Nanobody binding at an acidic strand and loop site on a PadR regulator

The site posed a mixed chemical problem. Tyrosine rings, valine and proline offered surface to be buried, while the loops around them carried aspartates and glutamates, which are costly to shield from water without a polar partner. The target was a PadR family transcriptional regulator from Krasilnikovia cinnamomea, possibly a single domain of it, and the binder was a 112-residue nanobody. All structures and binding changes described here came from computer predictions, and none was measured.

Target sequence: MHRVDTTQLLKGVLDLAVLAVLCEEDGYGYDILRRLRAAGLADVGDASVYGTLRRLFNAGYLTTYVVPSDEGPHRKYYALNPAGRAELQRGGKVWYGFASTMNDLLRERGTA

Starting nanobody: EVQLVESGGGLVQAGGSLRLSCVASGITVSGHPMAWYRQPPGNERDWVATIPGRNTYYADSVKGRFTVSRDNAKNTLYLQMNSLEPEDTATYYCWDLRNHIWGQGTLVTVSS

A model of the two together, with the target as the first chain:
Amino acid sequence: MHRVDTTQLLKGVLDLAVLAVLCEEDGYGYDILRRLRAAGLADVGDASVYGTLRRLFNAGYLTTYVVPSDEGPHRKYYALNPAGRAELQRGGKVWYGFASTMNDLLRERGTA
Amino acid sequence: EVQLVESGGGLVQAGGSLRLSCVASGITVSGHPMAWYRQPPGNERDWVATIPGRNTYYADSVKGRFTVSRDNAKNTLYLQMNSLEPEDTATYYCWDLRNHIWGQGTLVTVSS
Repeated sequence: MHRVDTTQLLKGVLDLAVLAVLCEEDGYGYDILRRLRAAGLADVGDASVYGTLRRLFNAGYLTTYVVPSDEGPHRKYYALNPAGRAELQRGGKVWYGFASTMNDLLRERGTA
Repeated sequence: EVQLVESGGGLVQAGGSLRLSCVASGITVSGHPMAWYRQPPGNERDWVATIPGRNTYYADSVKGRFTVSRDNAKNTLYLQMNSLEPEDTATYYCWDLRNHIWGQGTLVTVSS
């Protein structure tokens, strides 16, 4: 039996969090990281965000485009496609149901 | 079907101003990544400005003189061009970064 790992929980939360941030506005990797930290996920690192973006892109939830720059590297922006917007809605409902159940179970055991 | 129609080009003297319009259909301009490019006579298309969301980005050659903006009520992207120089002579194109659609272009001629 494997112990519950905060890294595993964070992976599930991070997928939804990235979808939610992109639903608000398209973004590039560092921009998305900054927005996640500002929202309260202060310990999220670069590798986690870029890995999540790759995973979501490979799953068919994102599209990309390049914004040119004369003052630095061109930026690769990520955007939700319709499948990505649908996945955010579906995953959000699953998350709220799961979180409610877990909160009730843990409160019942007095771990709060 | 996405369509972009530019207008507002014409002949203007050096130091003058013009405002270009790009009326969109098939997309909602609000929050949609859009750009302006220009093609000087006998040359390749050059990047002018990008507005991926709320942020704006400009080529060094136009920074401080040109402003990109949206009018969401009219589903229109604007390019305000001030302090025009003969080197600004080009056909100006509106570009949809997400769908990869160009407008037909509008000619701007700046005379000395």

Numbering ran sequentially along each chain, without an antibody scheme. The target contributed strand residues Tyr65 and Tyr77, a loop from Val66 to Glu71, and the acidic pair Glu25 and Asp26. A script chose each edit and applied it to the working design, meaning the best nanobody so far.

The first step was G53R in CDR2, and the model suggested that it left affinity much lower than before. The binder's Gly53 had only grazed the target's Glu25. Arginine might have paired with that acid, which already formed a salt bridge with the binder's Arg54, but the variant had no reliable predicted placement on the target.

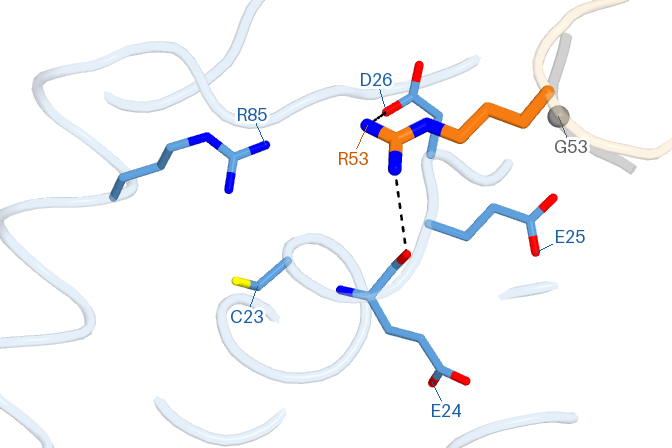
G53R near the target's Glu24, Glu25 and Asp26, with the old side chain gray, the new one orange and target residues blue. Throughout, dashed lines are the polar contacts of just the one model drawn; the text goes by what most predictions agree on, which may be fewer bonds.

With the working design as the baseline, P33S in CDR1 lowered predicted affinity. The binder's Pro33 had rested against the target's Tyr65, and the serine variant could not be placed with confidence. A small polar side chain probably made a poor substitute for proline's rigid, nonpolar ring.

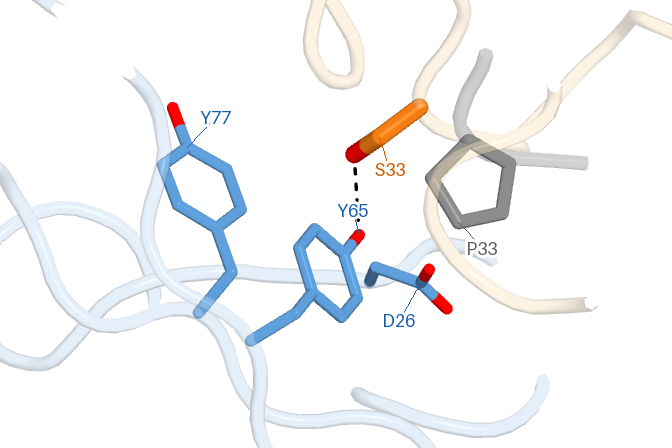
P33S beside the target's Asp26, Tyr65 and Tyr77.

Relative to the working design, T50I in CDR2 made the nanobody a poorer predicted binder. Its Thr50 had lain against the target's Val67. Isoleucine would seem to suit a valine, but no dependable complex emerged, perhaps because of the added bulk or the missing hydroxyl.

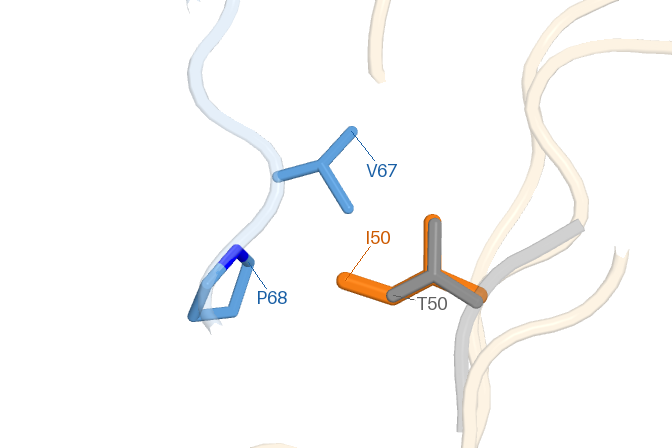
T50I beside the target's Val67 and Pro68.

The computed effect of P33W on binding was strongly negative. Tryptophan replaced the compact proline against the target's Tyr65 and left the binding geometry uncertain. Since serine had also fared badly, the position appeared to depend on proline's particular shape or its restraint of the backbone.

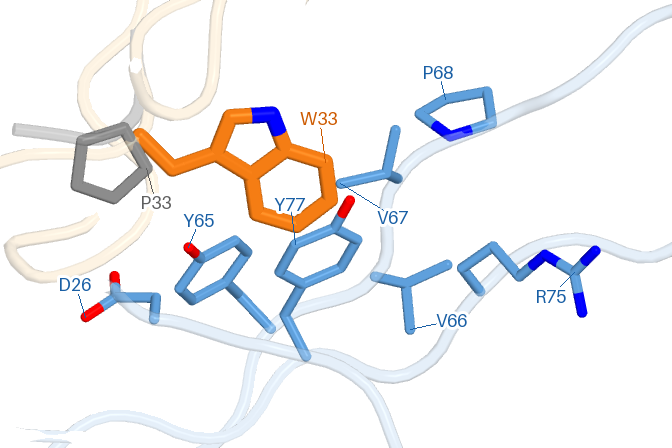
P33W laid onto the earlier design's pose, near the target's Tyr65, Val67 and Tyr77.

Next came R98Y in CDR3, which was predicted to worsen binding sharply. The binder's Arg98 had formed a salt bridge with the target's Asp26. Tyrosine offered no positive charge to continue that pairing, a likely reason why the variant found no convincing position.

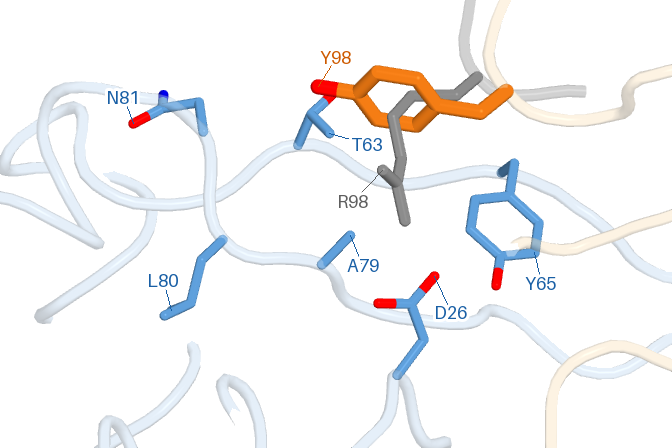
R98Y near the target's Asp26, Thr63, Tyr65 and Ala79.

The model suggested that L97V in CDR3 left affinity far lower than before. The binder's Leu97 had packed against the target's Tyr65, and with valine the complex was no longer well defined. Valine is also hydrophobic, but it is shorter and branches nearer the backbone, so it may not have reached the ring.

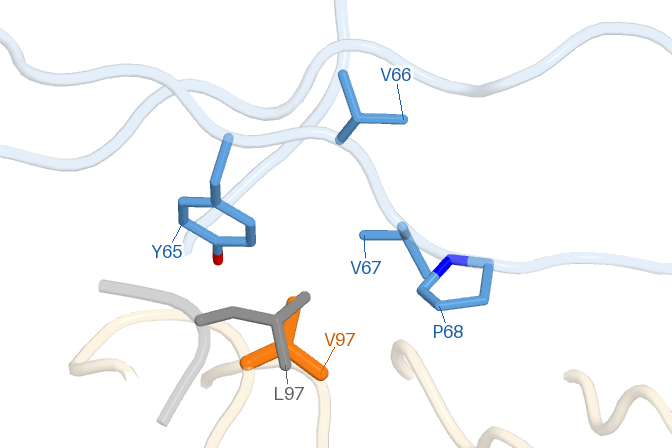
L97V beside the target's Tyr65, Val66, Val67 and Pro68.

Against the working design, P52F in CDR2 raised predicted affinity. The binder's Pro52 had touched the target's Val67 and Tyr77. Phenylalanine kept both and reached Tyr65 as well, suggesting that a broad aromatic ring covered this patch more fully.

The surrounding contacts shifted too. The binder's Thr50 left the target's Val67 to lie against Pro68 and hydrogen-bond to its backbone, and the binder's Trp47 reached the target's Asp70. Hydrogen bonds from the binder's Arg54 backbone to the target's Glu25, and from the binder's Tyr57 to the target's Tyr77, were lost. P52F was carried forward.

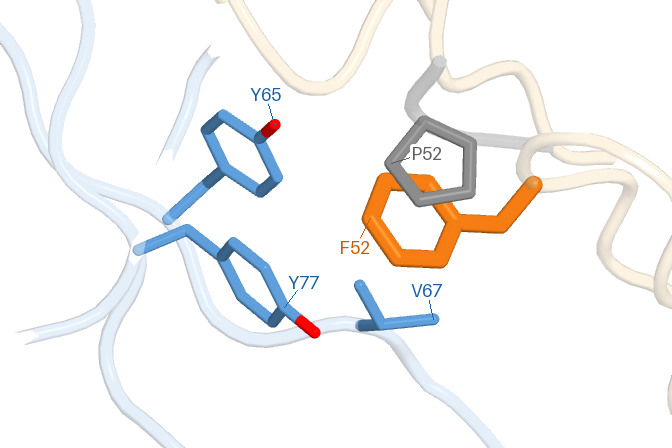
P52F among the target's Tyr65, Val67 and Tyr77.

Relative to this new working design, L97R made the nanobody a much poorer predicted binder. Its Leu97 now sat against the target's Tyr65, Val67 and Pro68. Arginine brought a long, charged side chain to that largely nonpolar surface, which may explain why no trustworthy arrangement was found.

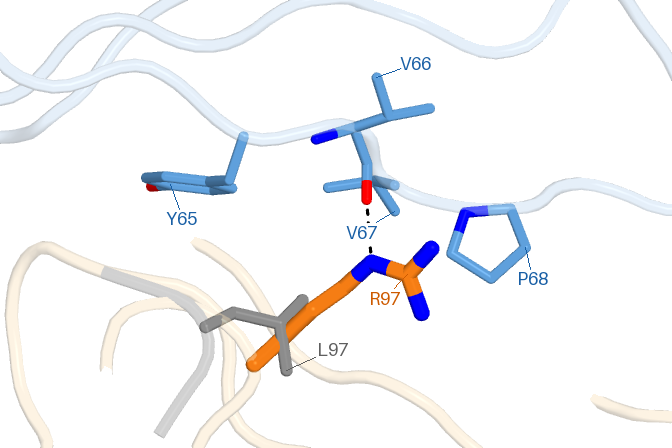
L97R beside the target's Tyr65, Val67 and Pro68.

The modelled effect of R98K on binding was negative. The binder's Arg98 had paired with the target's Asp26 while lying against Tyr65 and Ala79. Lysine kept the salt bridge and Tyr65 but lost Ala79. Elsewhere, the binder's Thr50 stopped packing against the target's Pro68, although the target's Asp70 gained a hydrogen bond from the backbone of the binder's Tyr58 and was no longer close to the binder's Asp60. Charge alone seemed insufficient, and arginine's broad, flat end probably added useful packing.

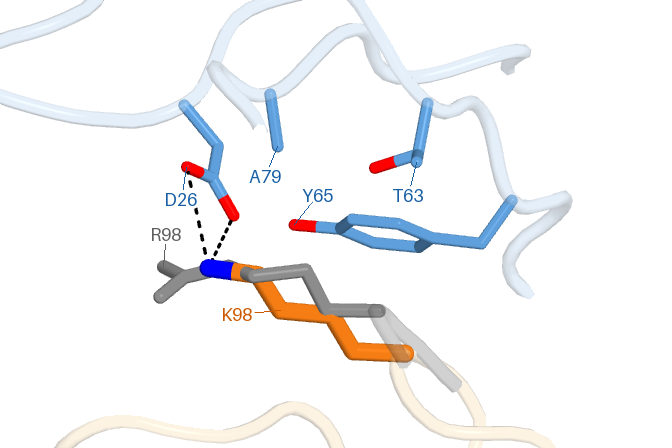
R98K near the target's Asp26, Tyr65 and Ala79.

T50Y followed, and it was expected to worsen binding greatly. The binder's Thr50 had fitted against the target's Pro68 and bonded to its backbone, whereas the tyrosine variant had no secure placement. Together with the isoleucine result, this suggested little room for a larger side chain.

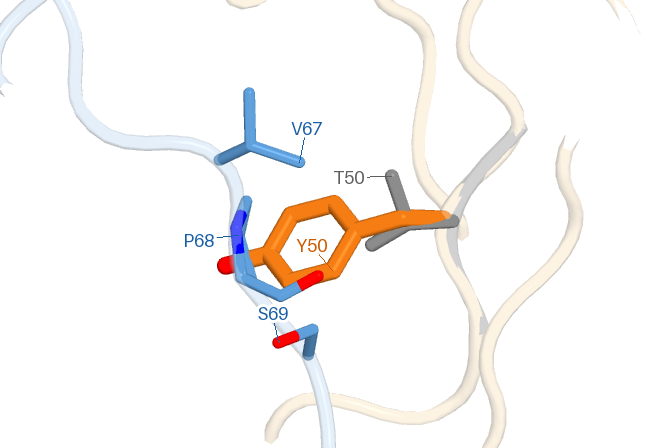
T50Y laid onto the earlier design's pose, beside the target's Val67, Pro68 and Ser69.

The model suggested that L97F left affinity far below that of the working design. Phenylalanine kept the hydrophobic character that leucine had presented to the target's Tyr65, Val67 and Pro68, yet gave no credible complex. With valine also disfavored, shape appeared to matter as well as hydrophobicity.

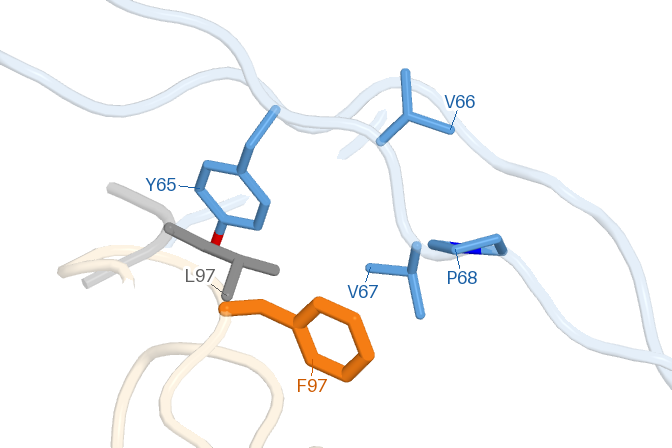
L97F beside the target's Tyr65, Val67 and Pro68.

With the working design as the baseline, R98Q lowered predicted affinity steeply. Glutamine can donate hydrogen bonds, but it is shorter than arginine and neutral, so it could not reproduce the salt bridge to the target's Asp26. How this variant would sit remained unresolved.

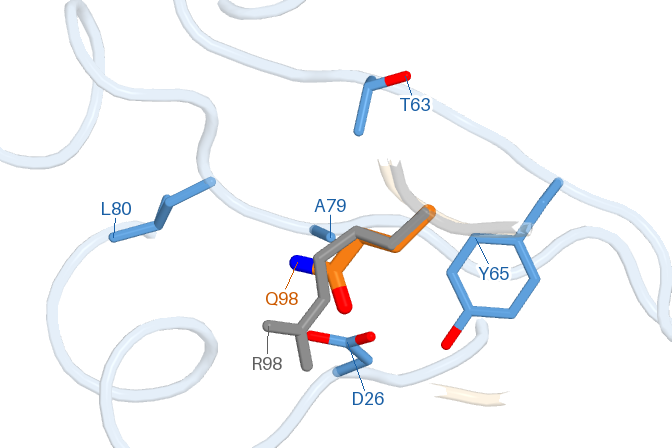
R98Q laid onto the earlier design's pose, near the target's Asp26, Tyr65 and Ala79.

R98W made the nanobody a far poorer predicted binder than the working design. Tryptophan offered a flat surface that might have replaced arginine's packing against the target's Tyr65 and Ala79, but no charge for Asp26. It too could not be positioned reliably.

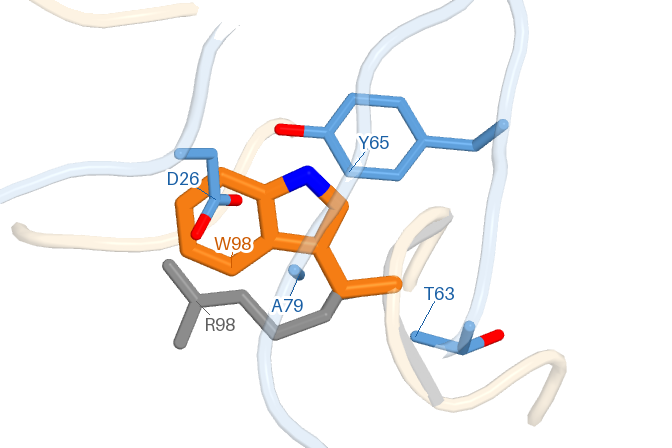
R98W laid onto the earlier design's pose, near the target's Asp26, Tyr65 and Ala79.

The computed effect of F52I on binding was strongly negative. Isoleucine retained the target's Val67 and Tyr77 but lost Tyr65. The binder's Thr50 also let go of the target's Pro68, and the binder's Trp47 of the target's Asp70. The binder's Asp60 gained packing and a backbone hydrogen bond with that aspartate but came close to the like-charged Glu71 of the target. Neither proline nor isoleucine had reached Tyr65 from position 52, which supported the value of the aromatic ring.

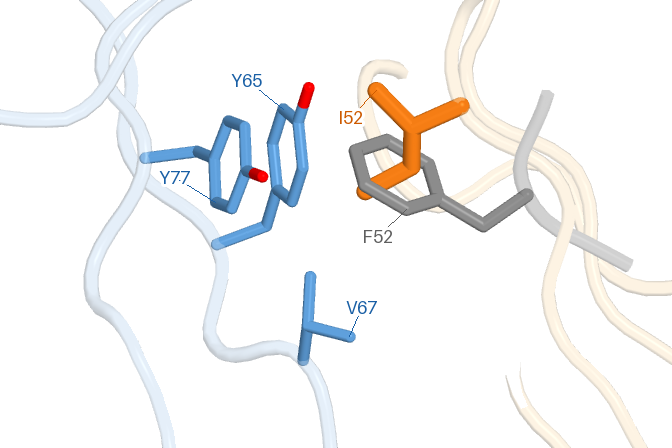
F52I among the target's Tyr65, Val67 and Tyr77.

Then came R98I, which was predicted to worsen binding considerably. A short, branched hydrocarbon had neither arginine's reach nor its attraction to the target's Asp26, and the model settled on no clear complex.

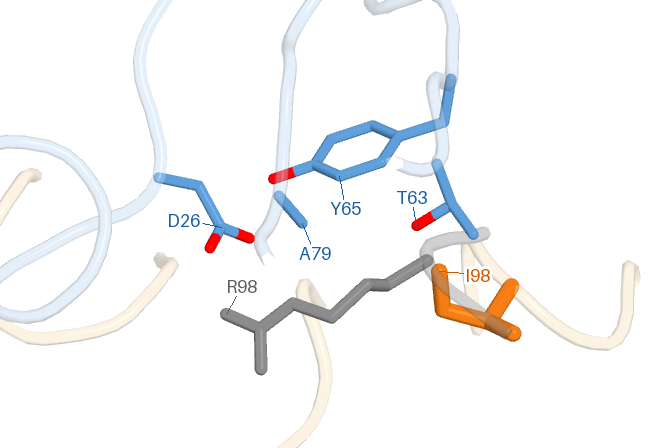
R98I near the target's Asp26, Thr63, Tyr65 and Ala79.

The model suggested that H32E in CDR1 left affinity higher than before. Neither histidine nor glutamate made a consistent contact with the target, so the contacts did not explain the gain. An indirect effect on the loop holding the binder's Pro33 was one possibility. H32E joined P52F in the working design.

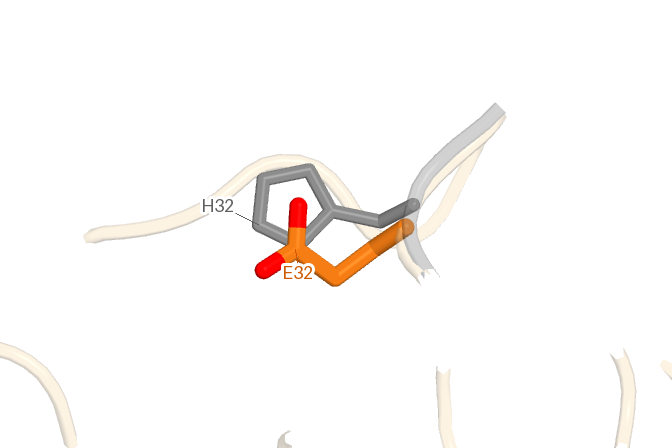
H32E, with no target residue close enough to be drawn.

From that baseline, R98M lowered predicted affinity by a wide margin. The binder's Arg98 had held the target's Asp26, Tyr65 and Ala79, now with a backbone hydrogen bond to Thr63 as well. Methionine is long and flexible but uncharged, and like the other neutral replacements it left the placement in doubt.

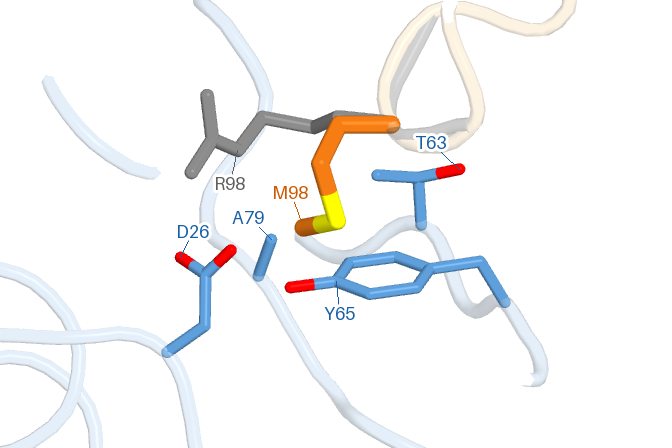
R98M laid onto the earlier design's pose, near the target's Asp26, Thr63, Tyr65 and Ala79.

G53R was tried again, and relative to the working design it made the nanobody a better predicted binder. The binder's Gly53 had no lasting contact here. Arginine lay along the target's Glu25, formed a salt bridge with it and hydrogen-bonded to the backbone of Asp26, and the edit was kept. The same edit had been strongly unfavorable before P52F+H32E. That background may have positioned CDR2 to use the arginine, though neither earlier edit was tested alone with it.

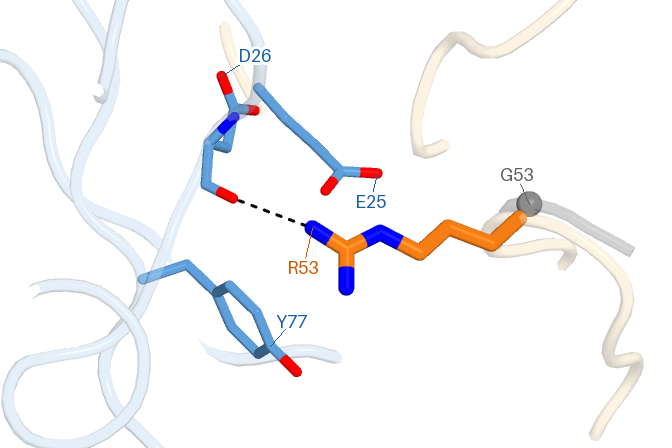
G53R near the target's Glu25, Asp26 and Tyr77.

The predicted effect of Y57F in CDR2 on binding was roughly neutral. Both rings lay against the target's Ser69 and Glu71. The hydroxyl seemed dispensable, consistent with the earlier loss of this residue's hydrogen bond to the target's Tyr77. The working design kept its tyrosine.

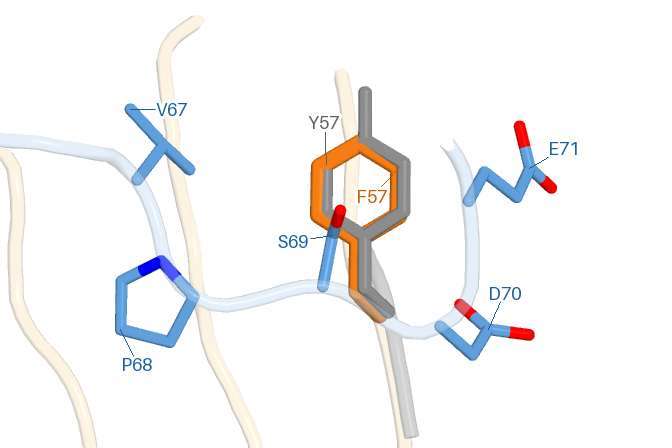
Y57F beside the target's Ser69, Asp70 and Glu71.

The best design overall carried H32E+P52F+G53R. It was predicted to bind far better than the starting nanobody, although its modelled interface was only moderately certain.

Final nanobody: EVQLVESGGGLVQAGGSLRLSCVASGITVSGEPMAWYRQPPGNERDWVATIFRRNTYYADSVKGRFTVSRDNAKNTLYLQMNSLEPEDTATYYCWDLRNHIWGQGTLVTVSS

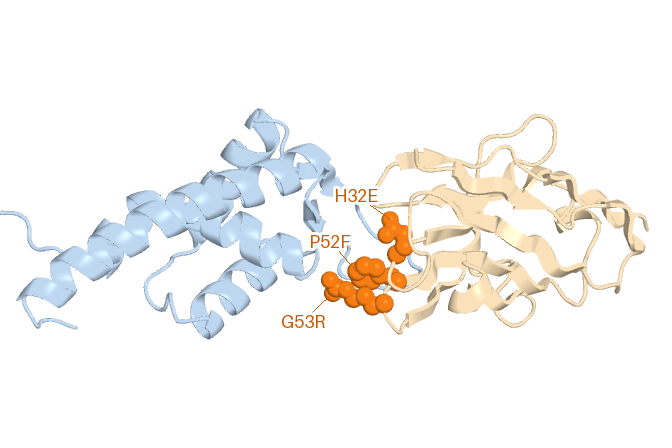
The whole final complex, with the target pale blue, the binder pale orange and side chains that differ from the start as orange spheres.

For this target, the predictions favored closely fitted nonpolar side chains around its Tyr65, Val67, Pro68 and Tyr77. On the binder these were proline at 33, an aromatic ring at 52 and leucine at 97, with a small threonine at 50 bonding to the target's backbone. The target's acids were best met by arginine, at binder position 98 for Asp26 and, in the P52F+H32E background, at 53 for Glu25. Either tyrosine or phenylalanine served at 57, and glutamate was preferred at 32 for reasons that stayed unclear. The binder's Trp47, Lys63 and His100 also touched the target but were never varied.

The predictions argued against removing the charge at binder position 98 and, less strongly, against swapping its arginine for lysine. They also disfavored enlarging 50, shrinking the ring at 52 to an aliphatic side chain, and placing smaller, bulkier or more polar residues at 33 or 97.